Biochemist: The target is an ArsR family transcriptional regulator from the Rhizobium/Agrobacterium group, possibly a single domain of it.

Its sequence is: MNNISLAEQPDFVETSAALLQAMANPARINILIILAEREVSVGPLSELVGLSQSALSQHLAKLRQAGLVSTRREAHTVYYICKSSAVLRILAILSEFYTKRTFFDT

The starting design is a 70-residue minibinder: SEEKAKELLKLIEKFGDVNNAYQKAKAKAEKSGGKDDKKEAEKLRKKRAKVLADILELMEEAEAEAAANS

Predicted structure:
Amino acid sequence: MNNISLAEQPDFVETSAALLQAMANPARINILIILAEREVSVGPLSELVGLSQSALSQHLAKLRQAGLVSTRREAHTVYYICKSSAVLRILAILSEFYTKRTFFDT
Amino acid sequence: SEEKAKELLKLIEKFGDVNNAYQKAKAKAEKSGGKDDKKEAEKLRKKRAKVLADILELMEEAEAEAAANS
């Protein structure tokens, strides 16, 4: 096992490709940053990211299909959240770039 | 570090571009069955795997850097 690289394992490569393809979009990265911190429903989320609810729903479908977000229903409302450990690792690294910029804007 | 964060974002964007090119080349090779089309798809498959390896290595470096600073 010590001599086996993850990049040589086909199942790992295809799973990673699905994750990275879903993340390789500025709008979806912004969505994931928000959903990594708290649950948000579609209406408020569309306002936070500046997308129509229709465009947001298309992005959320792609994220859900890749397993990067999940849902919870409370009464008539569906909430989205990101608990993917792989995504959280990537966002933690990216946040050093984004957090320093957005922190000073408040 | 901010430098590693910017590099990671660039690599993720590159991965998306290479993956799109690979999917197109794979589809073309499947339709044509041609030797040159199959070679192009294989070249892009390897390039995609290399970009993934670069991403994984950068993530390990960035995480090690953060741990050393904590």

What is the site like?

Structural biologist: It is largely helical, with hydrophobic target residues such as Phe12, Leu20, Ile93 and Phe97 alongside polar ones such as Glu14, Gln21 and Arg89. The binder lays two helices against it. All structures and effects on binding here are computed rather than measured.

Biochemist: What happens on changing the binder's arginine 48 to histidine, in helix 2?

Structural biologist: Predicted affinity decreases sharply. Arg48 forms a salt bridge with the target's Glu14, whereas the variant cannot be placed reliably on the target. Histidine is shorter and mostly neutral, so it probably cannot maintain that pairing.

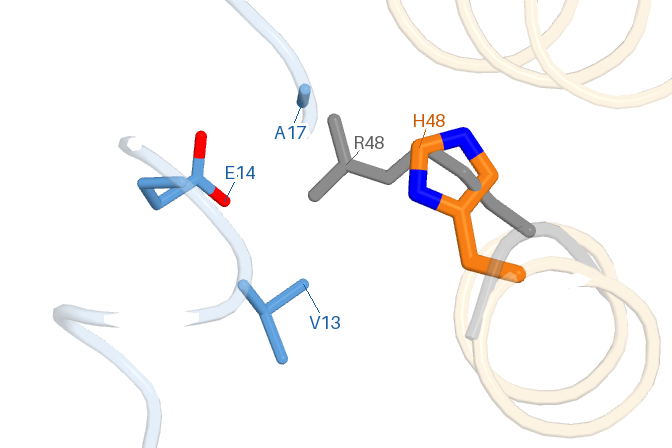
Arginine 48 to histidine, overlaid on the earlier design's pose, with the old side chain gray, the new one orange, and target residues Val13, Glu14 and Ala17 blue. The close-ups each come from a single predicted structure, whose polar contacts are dashed; the text goes by what most predictions agree on, which may be fewer bonds.

Biochemist: And serine 1 to lysine, at the binder's tip?

Structural biologist: The modelled interaction gets weaker than in the starting design. A backbone hydrogen bond between this loop residue and the target's Glu96 gives way to simple packing. Despite the opposite charges, no salt bridge appears to compensate.

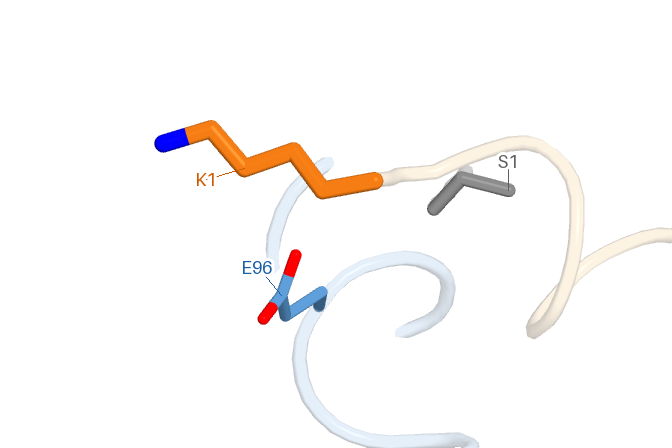
Serine 1 to lysine, with the target's Glu96.

Biochemist: How does alanine 62 to leucine fare in helix 2?

Structural biologist: It underperforms badly in silico. Ala62 rests its methyl group against the target's Ile93, and with leucine no dependable binding mode emerges. There may be room here only for a small side chain.

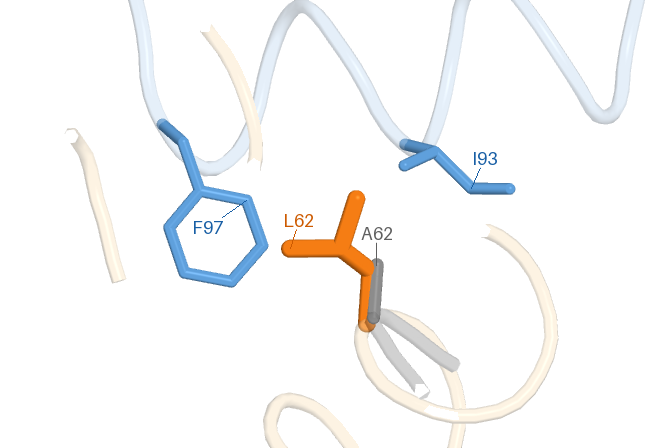
Alanine 62 to leucine, with the target's Ile93 and Phe97.

Biochemist: What about its neighbor, glutamate 63 to phenylalanine?

Structural biologist: There is a large decrease in predicted affinity. Glu63 makes a salt bridge with the target's Arg89, which an uncharged ring cannot reproduce. That loss may be why the variant's position on the target becomes uncertain.

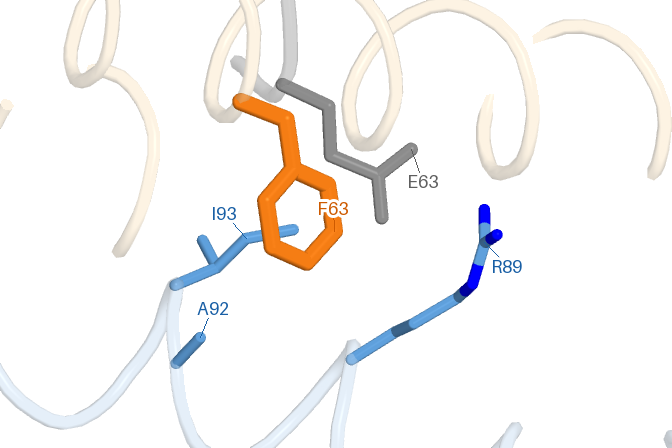
Glutamate 63 to phenylalanine, beside target residues Arg89, Ala92 and Ile93.

Biochemist: Staying in helix 2, what does leucine 52 to alanine do?

Structural biologist: It makes the modelled interaction much weaker. Leu52 nestles against the target's Phe12, Val13 and Ser16, while the alanine variant has no convincing fit. Trimming the side chain probably leaves a gap in the hydrophobic packing.

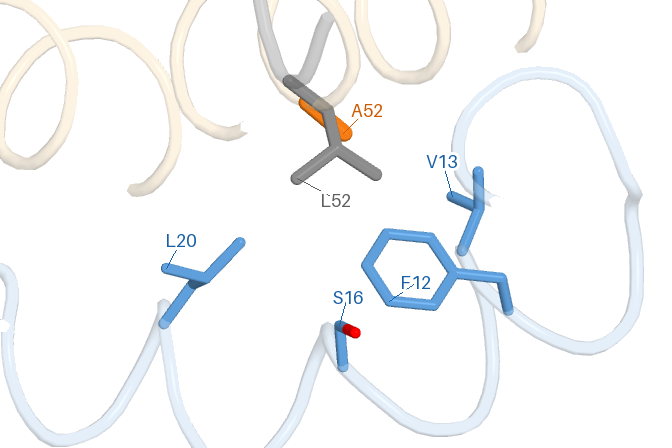
Leucine 52 to alanine, with target residues Phe12, Val13, Ser16 and Leu20.

Biochemist: Over in helix 1, what about isoleucine 12 to lysine?

Structural biologist: Predicted affinity decreases steeply. Ile12 lies against the target's Ala24, and lysine yields no trustworthy complex. A likely reason is the cost of stripping water from a charged group to put it in nonpolar surroundings.

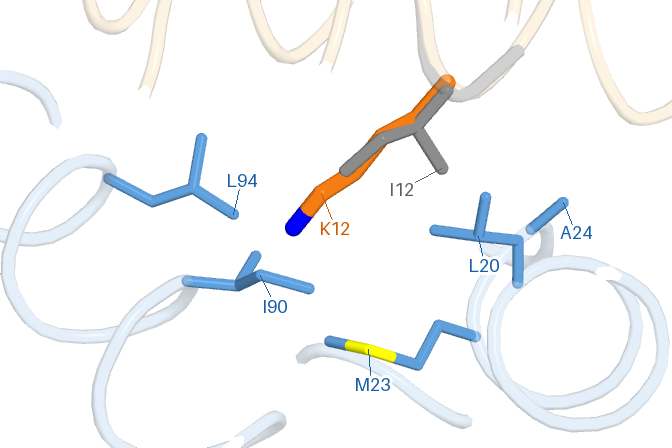
Isoleucine 12 to lysine, overlaid on the earlier pose, with target residues including Leu20, Met23 and Ala24.

Biochemist: And isoleucine 12 to histidine?

Structural biologist: That also underperforms by a wide margin in silico. Again the variant has no reliable placement, so its contacts are unknown. Both results suggest that the surface around the target's Ala24 prefers an aliphatic partner to a polar one, whether flexible or ring-shaped.

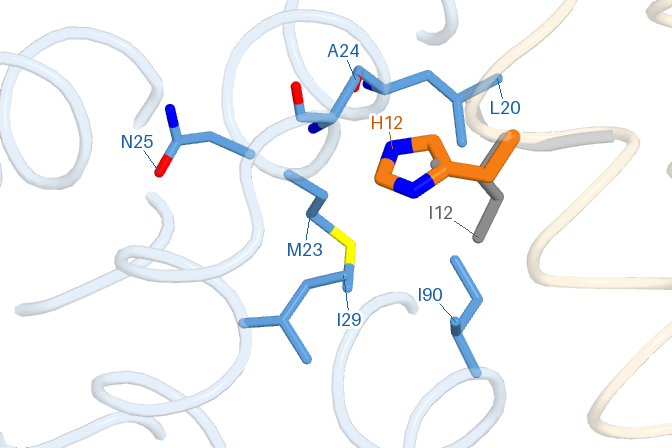
Isoleucine 12 to histidine, overlaid on the earlier pose, with target residues including Met23, Ala24 and Asn25.

Biochemist: What comes of lysine 6 to tyrosine, in the same helix?

Structural biologist: Predicted affinity is essentially unchanged. Either residue leans on the target's Phe97, so the ring seems to offer little beyond what lysine's hydrocarbon stem supplies. The starting sequence remains the best design so far.

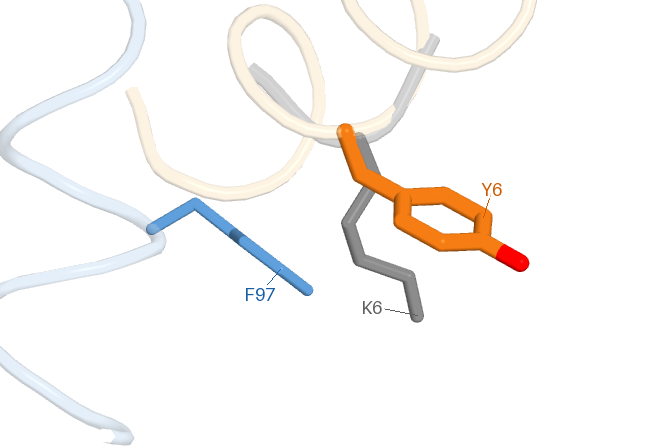
Lysine 6 to tyrosine, beside the target's Phe97.

Biochemist: How about leucine 8 to isoleucine, also in helix 1?

Structural biologist: The modelled interaction gets far weaker. Leu8 fits against the target's Ile93 and Leu94, yet its isomer gives no well-defined complex. Isoleucine branches closer to the backbone, which suggests that shape matters here as well as hydrophobicity.

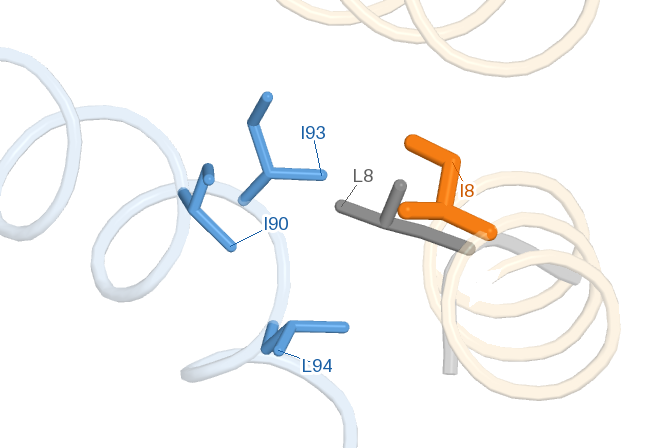
Leucine 8 to isoleucine, with target residues Ile90, Ile93 and Leu94.

Biochemist: How about glutamate 57 to aspartate, in helix 2?

Structural biologist: Predicted affinity increases. Glu57 has no lasting contact with the target, whereas Asp57 hydrogen bonds to the target's Asn3, perhaps because the shorter chain positions its carboxylate better. The binder's Ala49 and Ala53 also gain packing against the target's Ala7 and Asn3, respectively. This becomes the best design so far, and Asp57 is carried forward.

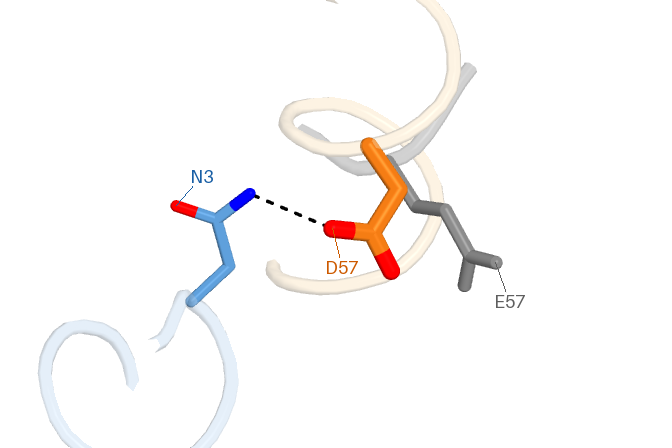
Glutamate 57 to aspartate, with the target's Asn3.

Biochemist: On that background, what does the adjacent leucine 56 to valine do?

Structural biologist: It greatly underperforms the Asp57 design in silico. Both side chains touch the target's Asn3 and Phe12, so the contacts alone do not explain it. Valine's shorter reach or lower helix propensity might contribute.

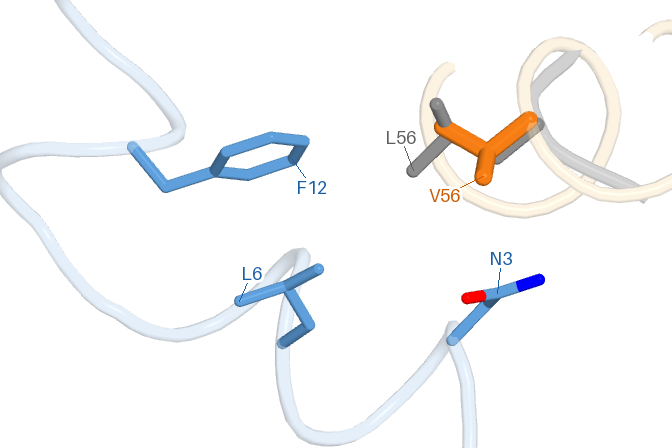
Leucine 56 to valine, with target residues Asn3, Leu6 and Phe12.

Biochemist: And glutamate 63 to glutamine, further along helix 2?

Structural biologist: The modelled interaction becomes much weaker. The salt bridge to the target's Arg89 disappears, and Gln63 finds no consistent partner. Glutamine is nearly the same size as glutamate, so this result, together with the phenylalanine variant, points to a need for negative charge.

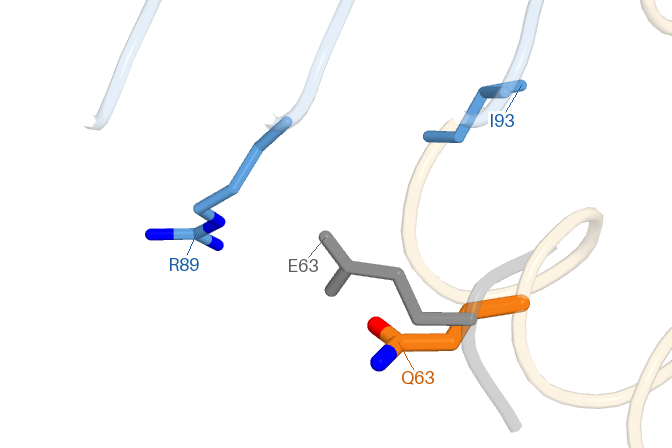
Glutamate 63 to glutamine, beside the target's Arg89 and Ile93.

Biochemist: What is the effect of glutamate 60 to leucine, a turn earlier?

Structural biologist: Predicted affinity decreases. In the best design so far, Glu60 hydrogen bonds to the target's Asn3, while leucine only grazes it. A hydrocarbon side chain cannot accept that bond, which plausibly accounts for the loss.

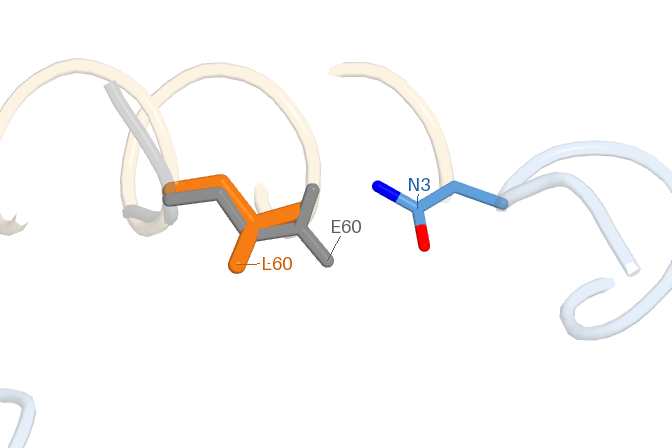
Glutamate 60 to leucine, with the target's Asn3.

Biochemist: What about the binder's aspartate 57 to glycine?

Structural biologist: This variant underperforms in silico, so Asp57 stays. Glycine loses the hydrogen bond and hardly reaches the target's Asn3. The packing of binder Ala49 and Ala53 against target Ala7 and Asn3 goes too. Aspartate may help hold that target segment close, and glycine may also loosen the binder's helix.

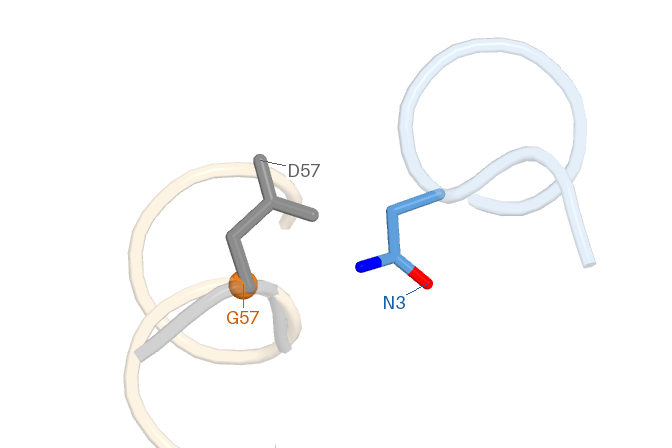
Aspartate 57 to glycine, beside the target's Asn3.

Biochemist: And alanine 53 to isoleucine, in the same helix?

Structural biologist: The modelled interaction gets stronger. Ala53 touches the target's Asn3 and Ile4, while Ile53 meets its Ile4 and Ala7. The binder's Ala49 and Leu52 lose their contacts with that alanine, but the larger hydrophobic side chain seems to more than compensate. Ile53 joins Asp57 in the best design so far.

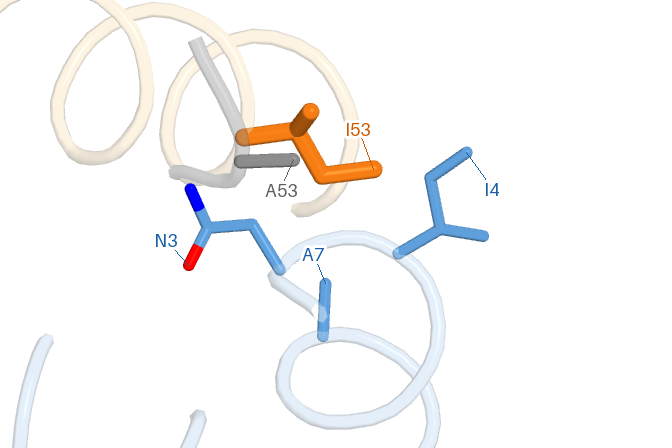
Alanine 53 to isoleucine, with target residues Asn3, Ile4 and Ala7.

Biochemist: With both in place, how does leucine 8 to lysine fare in helix 1?

Structural biologist: Predicted affinity decreases greatly. Leu8 contacts the target's Ile93 and Leu94, but with lysine the bound arrangement is uncertain. Lysine adds a charge and, like isoleucine, lacks leucine's shape, so it probably suits this greasy patch poorly.

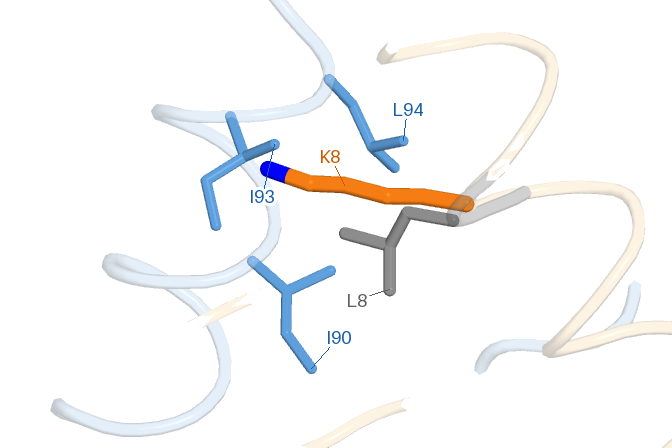
Leucine 8 to lysine, overlaid on the earlier pose, with target residues Ile90, Ile93 and Leu94.

Biochemist: What happens with glutamate 13 to methionine, also in helix 1?

Structural biologist: It outperforms the best design so far by a large margin in silico, and the substitution is kept. Glu13 makes no persistent contact, whereas Met13 settles against the target's loop residues Ala24, Asn25, Pro26 and Phe104. A flexible, nonpolar chain probably matches that surface better than a carboxylate does. Elsewhere, the binder's Ile12, Ile55 and Glu63 gain packing against the target's Met23, Leu20 and Arg89, respectively.

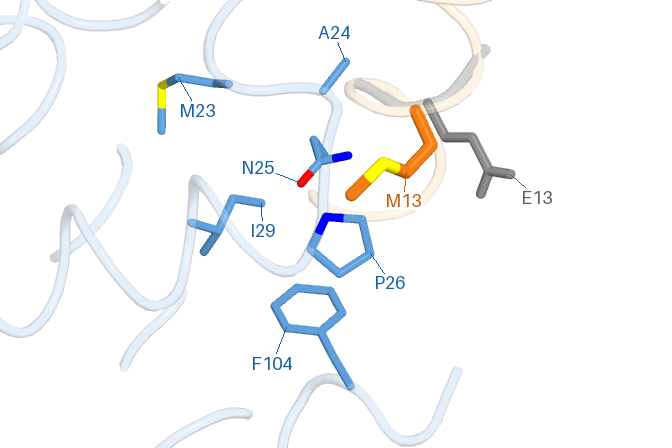
Glutamate 13 to methionine, with target residues including Ala24, Asn25, Pro26 and Phe104.

Biochemist: Which design ranks highest overall?

Structural biologist: The one combining glutamate 13 to methionine, alanine 53 to isoleucine and glutamate 57 to aspartate. Its predicted affinity is far above that of the starting design, and its interface is modelled with confidence.

Its sequence is: SEEKAKELLKLIMKFGDVNNAYQKAKAKAEKSGGKDDKKEAEKLRKKRAKVLIDILDLMEEAEAEAAANS

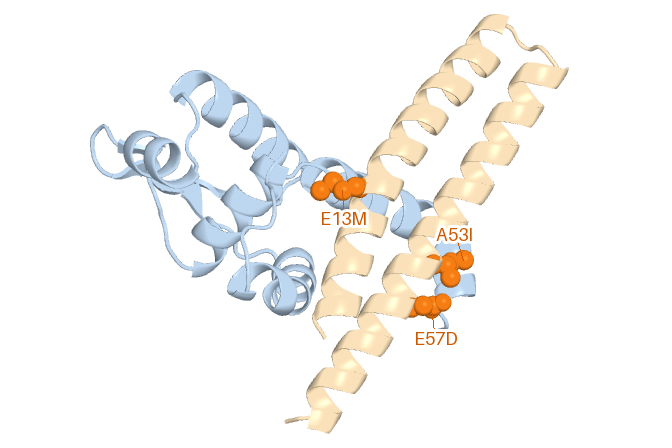
The whole final complex, with the target pale blue, the binder pale orange, and side chains that differ from the start as orange spheres.

Biochemist: So what does this target want from a binder?

Structural biologist: The predictions favor closely fitted hydrophobic side chains on both binder helices. On helix 1, that means leucine at 8 against the target's Ile93 and Leu94, isoleucine at 12 against its Met23 and Ala24, and methionine at 13 reaching its Pro26 and Phe104. Position 6 accepts lysine or tyrosine. On helix 2, they favor leucines at 52 and 56 over the target's Val13 and Phe12, isoleucine at 53 against its Ile4 and Ala7, and a small alanine at 62.

They also favor specific polar partners: binder Arg48 and Glu63 for salt bridges with target Glu14 and Arg89, and binder Asp57 and Glu60 for hydrogen bonds to target Asn3. In the model, the binder's Asn19 and Asn20 hydrogen bond to the target's Gln21, and binder Phe15 covers target Ala17 and Leu20, though no variant tests those positions.

The predictions argue against polar or charged residues at binder positions 8 and 12, smaller ones at 52 and 56, bulk at 62, and removing the charges at 48 and 63 or the hydrogen bond acceptors at 57 and 60. Even a conservative substitution deserves care, because side-chain length and branching appear to matter alongside chemical class.